# A helical minibinder on the surface of azurin

The starting design was a 68-residue minibinder that laid two of its helices against azurin, a copper-containing electron carrier from Gammaproteobacteria. The structures and the effects of each change were inferred from computational predictions, not measured.

Target sequence: MKNKTLWATLALIAGGACAQGASAKTCAVEVSSTDAMRFDKTELKVDASCTEVKLTLVHAGKLPVNIMGHNVVVAKTADVAEVTSAGIKAGAASDYVAADDKAVIAHTKLIGGGQSTTLTFSTKGLTKGGDYSFFCSFPGHSSLMKGKFVFG

Starting design: DEERRELRRELYRRFAESARRDYEALRRRYPDADDPELRELRRAARLTVRALFPDDPEILAEFERRLQ

In silico complex, binder last:
């Protein structure tokens, strides 16, 4: 019965079609931060065609992480206060981000002066034109270290 | 020198304003001053001020009054 050879083609064709239909597009953004509690940008823009974001945070200052630590946290703008409060309670050992906080879309490590860190995250949870923010969750920073994260 | 002292005063003003705004936002969510979130913000921010201004107890006292 040579008709059983038809069974070998169906699985490969289905798998091949799925692979052919998916294409990753990684889009890079960078933001710098200082010992004066400043980001160098008020907006991080990621095109809605991107499937992945590579976000680089630079700390251009000199002060150590326990005094002037910076991270970038991405969340819906409405969730910033809740994410900040949960992060403060979680403390420095958790980079001031609560590990189980589902309102956190993405976050970098907390870094000190002279350091850089890179975060890569999927855009699958983002809505084109959604109201998102990026901010620093280090205690006392989020009110002035905040900007728009634009997915569109 | 005078330039260095002015940069430090500007840093204090920026930090104190940002911390005050964060504290006020937390106070709306946690009206009890002894709530852990408020206590942790005050504790961490105090450490920052003490480290940035180690020889100025008056600046620390002023800062703590801002977070009442």
């Amino acid at each position: 019965m040579k008709n059983k050879t038809l069974w070998a083609t169906l699985a490969l064709i289905a798998g091949g079609a799925c692979a052919q239909g998916a294409s990753a597009k990684t889009c890079a953004v960078e933001v710098s931060s200082t010992d004066a509690m400043r980001f160098d940008k008020t907006e991080l823009k990621v095109d809605a065609s991107c499937t992945e974001v590579k976000l680089t945070l630079v700390h251009a200052g000199k002060l150590p992480v326990n005094i002037m630590g910076h991270n970038v946290v991405v969340a819906k703008t409405a969730d910033v206060a809740e994410v900040t409060s949960a992060g403060i309670k979680a403390g420095a050992a958790s980079d001031y981000v609560a590990a189980d906080d589902k309102a956190v879309i993405a976050h970098t490590k907390l870094i000190g002066g002279g350091q850089s860190t890179t975060l890569t995250f999927s855009t699958k949870g983002l809505t084109k034109g959604g109201d998102y923010s990026f901010f620093c969750s280090f205690p006392g920073h989020s009110s002035l270290m905040k900007g728009k994260f634009v997915f569109g | 020198d005078e330039e260095r002292r002015e940069l430090r005063r500007e840093l204090y003003r920026r930090f104190a304003e940002s911390a005050r705004r964060d504290y006020e936002a937390l106070r709306r969510r946690y009206p009890d001053a002894d709530d852990p979130e408020l206590r942790e913000l005050r504790r961490a921010a105090r450490l920052t001020v003490r480290a940035l201004f180690p020889d100025d107890p008056e600046i620390l006292a002023e800062f703590e009054r801002r977070l009442q």

Binder helix 1 ran from target A36 and M37, across the target loop spanning F138 to L144, to the target helix bearing E82, S85 and K89. Midway, binder D22 hydrogen-bonded to the loop's backbone. Helix 2 lay alongside, meeting target K89, P139 and I67. Each variant was built on the running best, initially this design, and its changes were kept only if it ranked better.

## The 80s helix and the neighbouring loop

Variant 1 combined R29L and I59F. Binder R29 had rested against target E82, while I59, in helix 3, had no lasting contact with azurin. The variant ranked far worse and could not be placed reliably on the target. Leucine may have suited the site poorly, or phenylalanine may have disturbed the binder's fold.

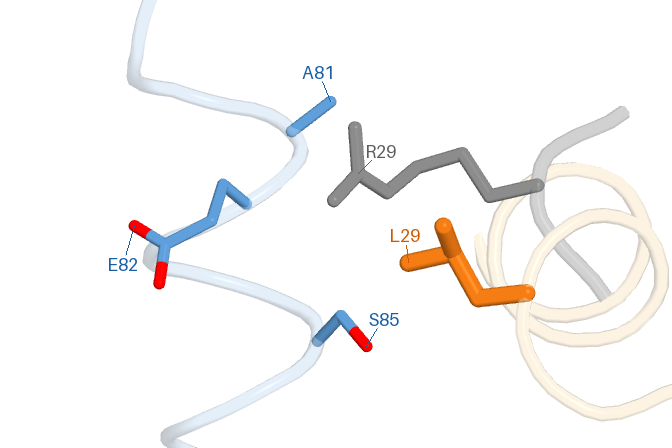
R29L near target A81, E82 and S85, with the old side chain gray, the new one orange and target residues blue. In every panel, a dashed line is a polar contact in that particular model; the text follows the consensus of the predictions, so the two can differ.

In variant 2, D22S replaced the aspartate bonded to the target backbone from G140 to S143, and L26R replaced a leucine touching target S85. Predicted binding was greatly reduced, and the binder's position became uncertain. A carboxylate can accept hydrogen bonds from several backbone NH groups, which a short, neutral serine probably could not match, although the arginine may also have hurt.

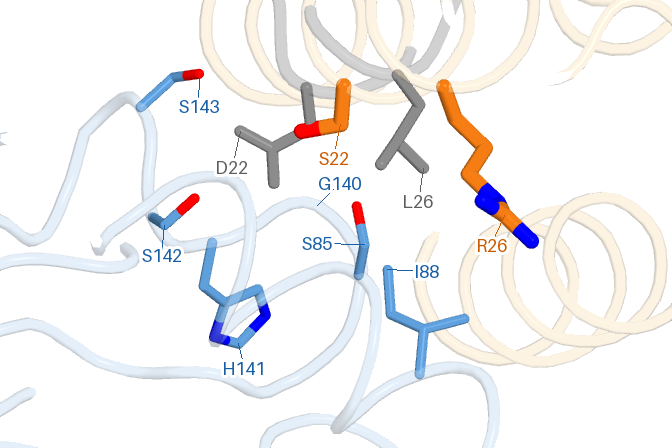
D22S and L26R beside target S85, I88 and G140 to S143.

Variant 3 altered helix 2 with R39E, off the interface, and A44V, where alanine met target P139. It ranked better and became the running best. V44 reached both F138 and P139 of the target, while E39 formed no persistent contact. Valine's extra methyl groups plausibly filled space against this nonpolar patch, though the changes were not tested separately.

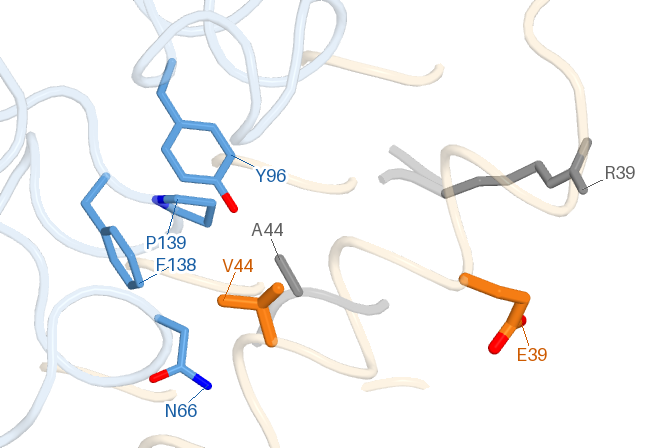
A44V and R39E, with target N66, Y96, F138 and P139.

Variant 4 paired R29F with P36E. Binder R29 by now touched target S85 and formed a salt bridge with target E82; P36 had no regular partner on azurin. Predicted binding improved, and both changes were carried forward. F29 lay across target A81, E82 and S85, and binder E40 gained a hydrogen bond to target Y96. A flat ring covering the helix may have been worth more than an exposed salt bridge, while replacing proline could have adjusted helix 2.

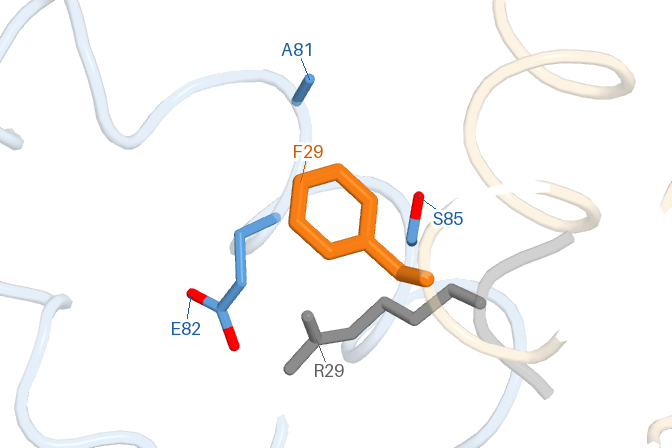
R29F against target A81, E82 and S85.

## The nonpolar surface and its edges

Variant 5 introduced V44Y, at the contact with target F138 and P139, and L52M, beside target M68. It ranked far below the running best. M52 added a contact with target M37, but Y44 left the patch and only grazed target N66, A92 and Y96. Tyrosine was probably too large for the space valine had occupied.

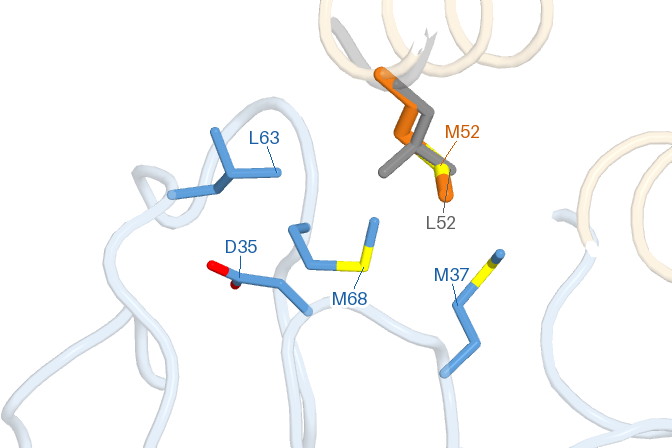
L52M among target D35, M37, L63 and M68.

In variant 6, F29E removed the ring lying on target A81, E82 and S85, and L47A shortened a leucine that brushed target N66 and I67. Predicted binding was reduced. E29 lost target A81 and put a negative charge beside target E82, both plausible costs. A47 kept only a faint contact with target I67.

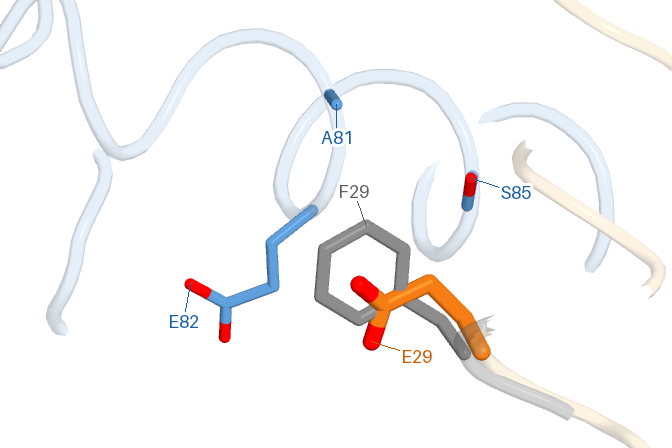
F29E beside target A81, E82 and S85.

Variant 7 carried L41F, at a helix 2 position touching target P139, and P54G, in a loop outside the interface. This pair ranked better and entered the running best. F41 spanned target I88 and P139, suggesting that the larger ring filled the gap between the target's helix and loop. Binder D22 gained a hydrogen bond to the backbone of target H141, while E40 lost target Y96. G54 stayed out of contact, so any contribution from it was presumably indirect.

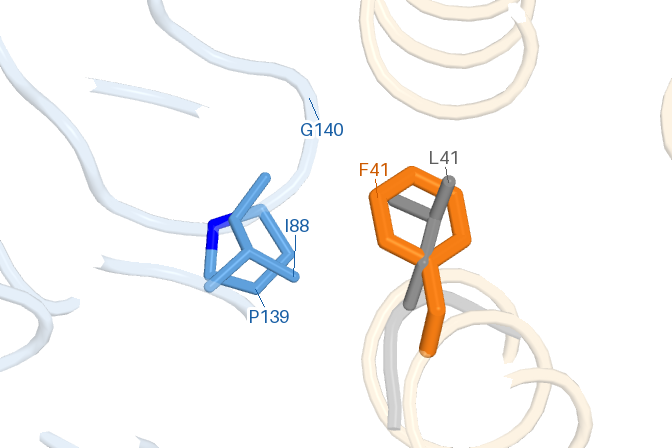
L41F with target I88, P139 and G140.

Variant 8 took that ring off target I88 and P139 with F41L and added T48F, replacing a threonine hydrogen-bonded to the backbone of target I67. It ranked worse. L41 retained only target P139, and F48 traded the hydrogen bond for contact with target M37 and M68. The new packing apparently did not repay the losses.

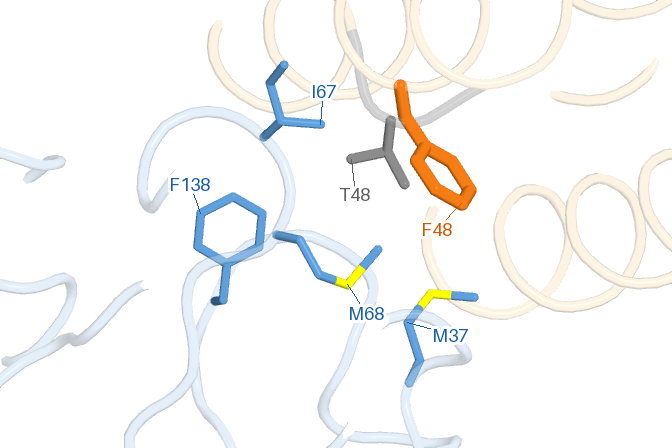
T48F near target M37, I67, M68 and F138.

## The G140 loop and its flanks

Variant 9 made the changes D22T and A51L. Binder D22 had hydrogen-bonded to target G140, H141 and S142, and A51 had touched target L63. Predicted binding fell sharply, with no dependable arrangement of the complex. Neutral, branched threonine probably could not reproduce the carboxylate's bonds, though crowding by leucine was also possible.

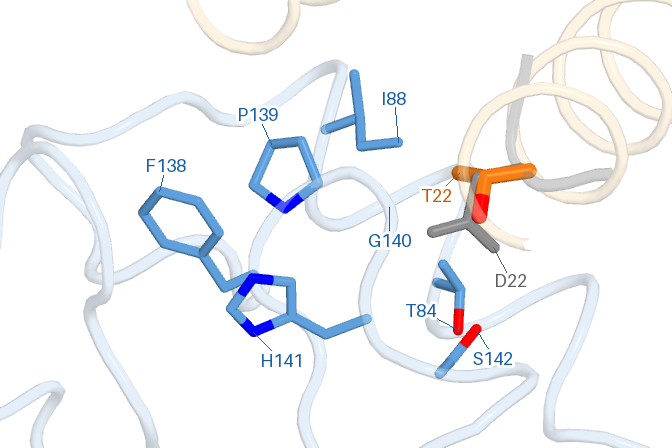
D22T with target T84, I88 and the loop from F138 to S142.

In variant 10, R14H replaced an arginine lying on target L144 near the like-charged target R38, and F41K replaced the ring between target I88 and P139. The result ranked far worse. H14 still met target L144, but K41 merely skimmed target I88, and D22 lost part of its hold on the loop. Placing a charge in a nonpolar gap was the likelier cause.

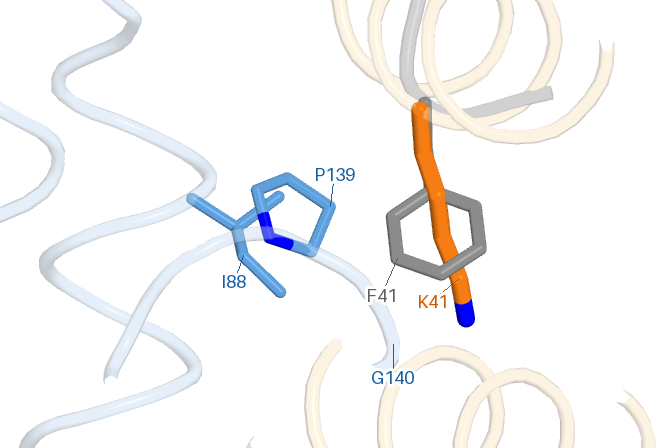
F41K beside target I88, P139 and G140.

Variant 11 joined R21Q, at a glancing contact with target S143, to Y30N, where a loop tyrosine covered target S85, A86 and K89. Predicted binding was essentially unchanged, so neither change was kept. Q21 hydrogen-bonded to target S143, while N30 retained only target K89. The gain may have offset the losses, or neither mattered much.

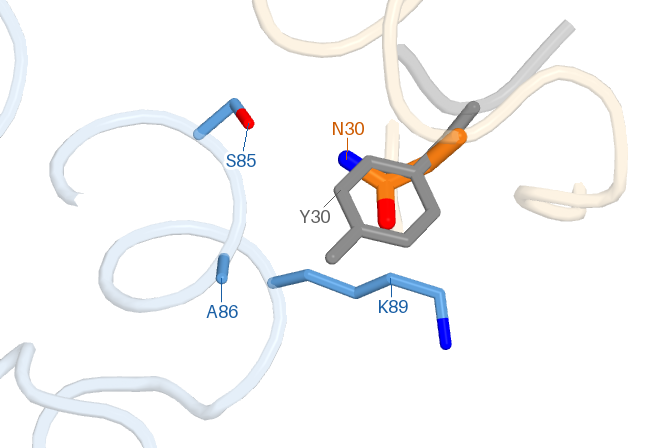
Y30N near target S85, A86 and K89.

Variant 12 used D22A and T48L, changing the side chains bonded to the target backbone at G140 and H141 and at I67, respectively. It ranked much worse, and no trustworthy binding position emerged. Neither new side chain could form hydrogen bonds, which likely left those backbone groups without partners.

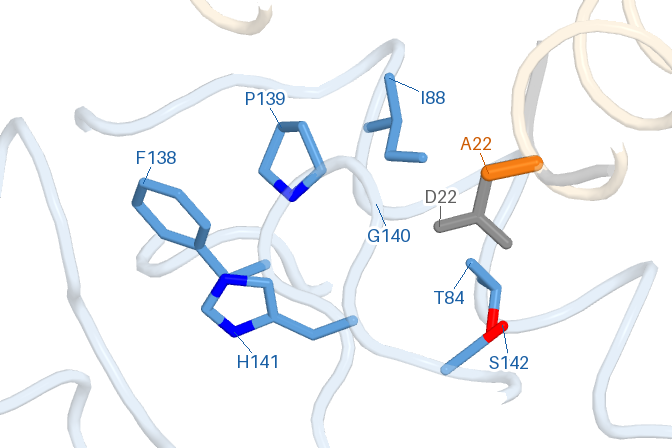
D22A laid onto the earlier design's pose, with target T84, I88 and F138 to S142.

In variant 13, F15M replaced a ring contacting target M37, G140 and L144, while D22N turned the loop-binding aspartate into its amide. Predicted binding was greatly reduced, and the placement was unreliable. Asparagine nearly matches aspartate in shape, so the result suggested a need for the charged carboxylate, although losing F15 may have contributed.

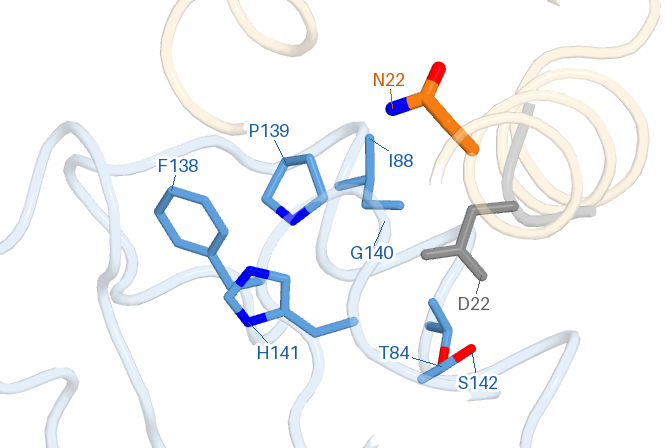
D22N laid onto the earlier design's pose, beside target G140, H141 and S142.

Variant 14 combined S18A and A25L in helix 1. S18 had hydrogen-bonded to the backbone of target G140 and S143, and the backbone of A25 to target S85. It ranked about level with the running best and was set aside. A18 still touched target L144, and L25 reached target A81 and T84. Added packing may have compensated for the lost hydrogen bonds.

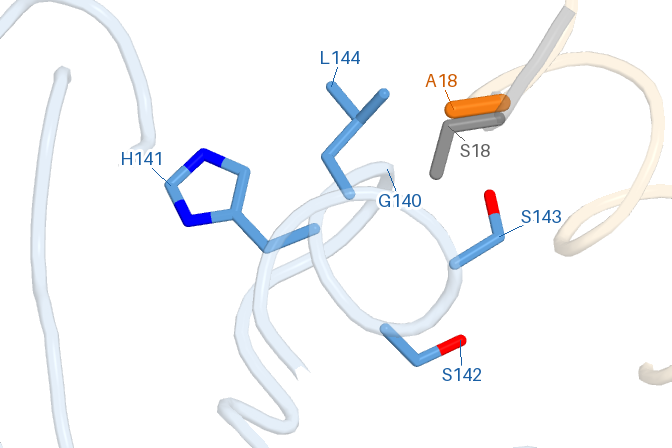
S18A against the target loop from G140 to L144.

## The face of helix 2

In variant 15, E37W removed a salt bridge to target K89, and V44M lengthened the side chain on target F138 and P139. Predicted binding dropped steeply. W37 lay against target I88 and K89, but M44 lost target P139 and made only marginal contact with target N66, Y96 and F138. Like tyrosine, methionine probably fitted this shallow site poorly, though the bulky tryptophan could have shared the blame.

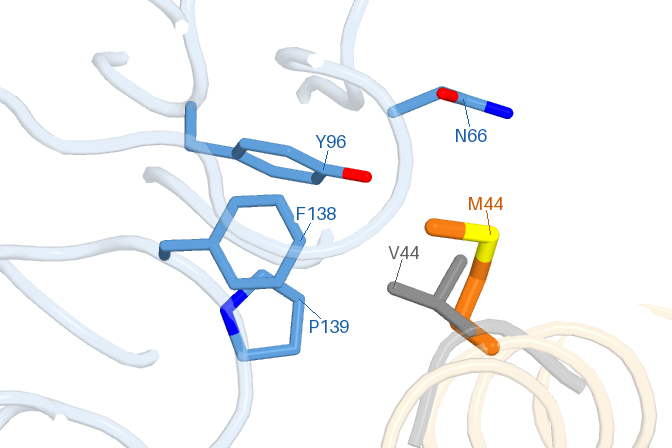
V44M with target N66, Y96, F138 and P139.

Variant 16 brought in L47E and T48R. L47 had lightly touched target N66 and I67, and T48 had bonded to the latter's backbone. The variant ranked worse. E47 made no lasting contact, whereas R48 hydrogen-bonded to target N66 and Y96 and leaned on target I67 and F138. Meanwhile binder D22 lost its bond to target H141, so accommodating arginine may have shifted helix 1 on the loop.

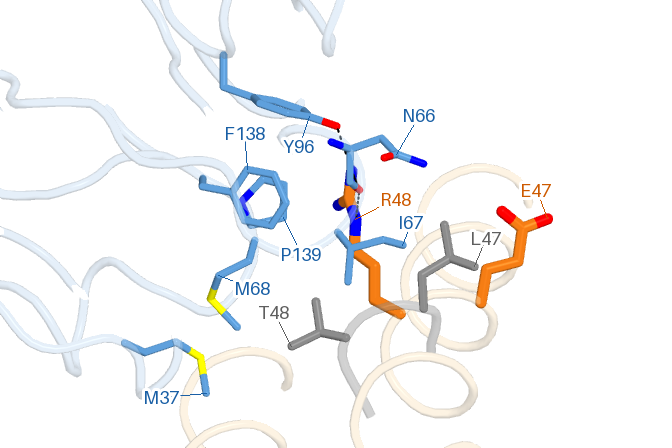
T48R and L47E near target N66, I67, Y96 and F138.

Variant 17 applied E37L to the partner of target K89 and V44I to the valine on target F138 and P139. Predicted binding held about steady, and the running best stayed in place. I44 preserved both contacts, and L37 touched target K89 without a salt bridge. That charge pair therefore seemed dispensable, and isoleucine probably fitted because, like valine, it branches close to the backbone.

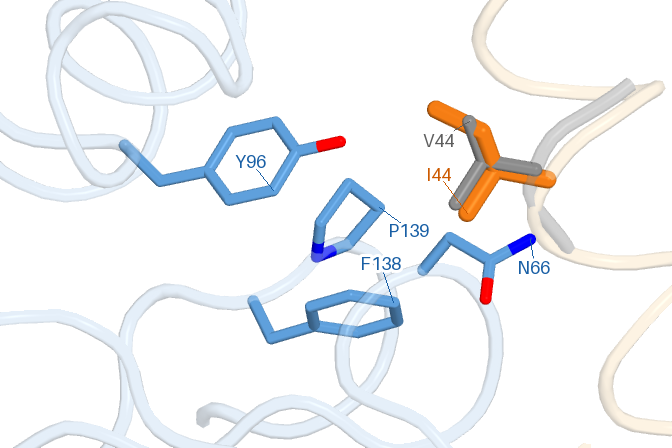
V44I with target N66, Y96, F138 and P139.

## The two ends of helix 1

Variant 18 paired R14I, beside target L144 and R38, with Y30S, at the tyrosine covering target S85, A86 and K89. It ranked worse. I14 kept target L144, S30 hydrogen-bonded to target S85, and binder D32 gained a salt bridge with target K89, but binder L11, F15 and S18 each lost a contact. Since the tyrosine had been replaced without net cost in variant 11, a loosened helix 1 seemed a better explanation than the missing ring alone.

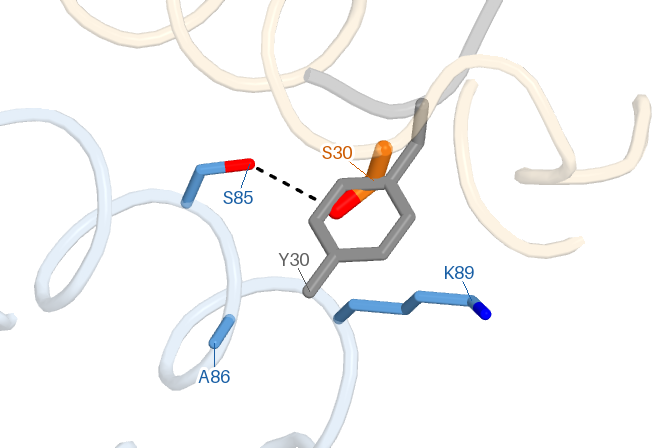
Y30S beside target S85, A86 and K89.

In variant 19, L11N replaced a leucine on target A36 and M37, and F29Q replaced the ring on target A81, E82 and S85. Predicted binding was reduced. N11 no longer held any target residue, and Q29 lost target A81. Both ends of the helix had given up nonpolar contact, and either loss could have been responsible.

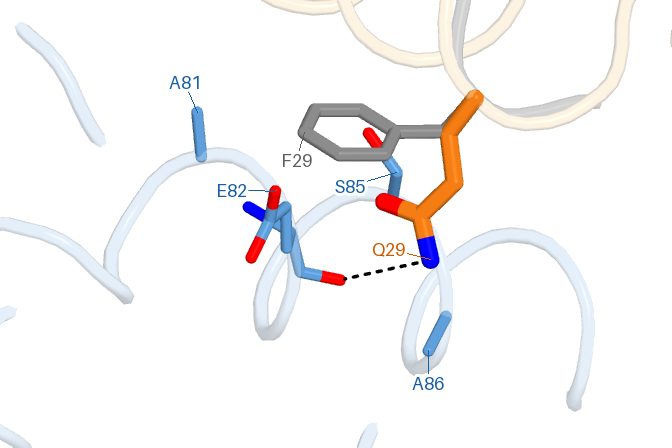
F29Q near target A81, E82, S85 and A86.

## The whole interface

The best design overall was variant 7, carrying R29F, P36E, R39E, L41F, A44V and P54G. It ranked far better than the start, and its interface was predicted with confidence.

Final design: DEERRELRRELYRRFAESARRDYEALRRFYPDADDEELEEFRRVARLTVRALFGDDPEILAEFERRLQ

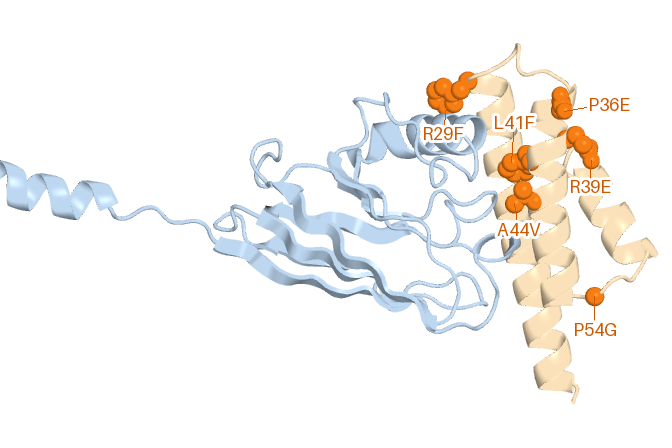
The final complex, with the target pale blue, the binder pale orange and side chains that differ from the start as orange spheres.

The predictions favored a polar anchor surrounded by closely fitted nonpolar side chains, although paired changes left each position's role an inference. The anchor was binder D22, bonded to target G140, H141 and S142. Around it, the preferred binder had phenylalanine at 41 bridging target I88 and P139, valine or isoleucine at 44 on target F138 and P139, and phenylalanine at 29 reaching target A81. It also retained nonpolar L11 and F15 near target M37, and a small hydrogen-bonding threonine at 48. Binder positions 18, 21, 25 and 37 appeared more tolerant.

The predictions disfavored every tested replacement of D22, even asparagine, along with tyrosine or methionine at 44, lysine at 41, polar residues at 29 and larger ones at 48. Extra contacts elsewhere brought no predicted improvement when the aspartate's hold on the loop backbone was weakened.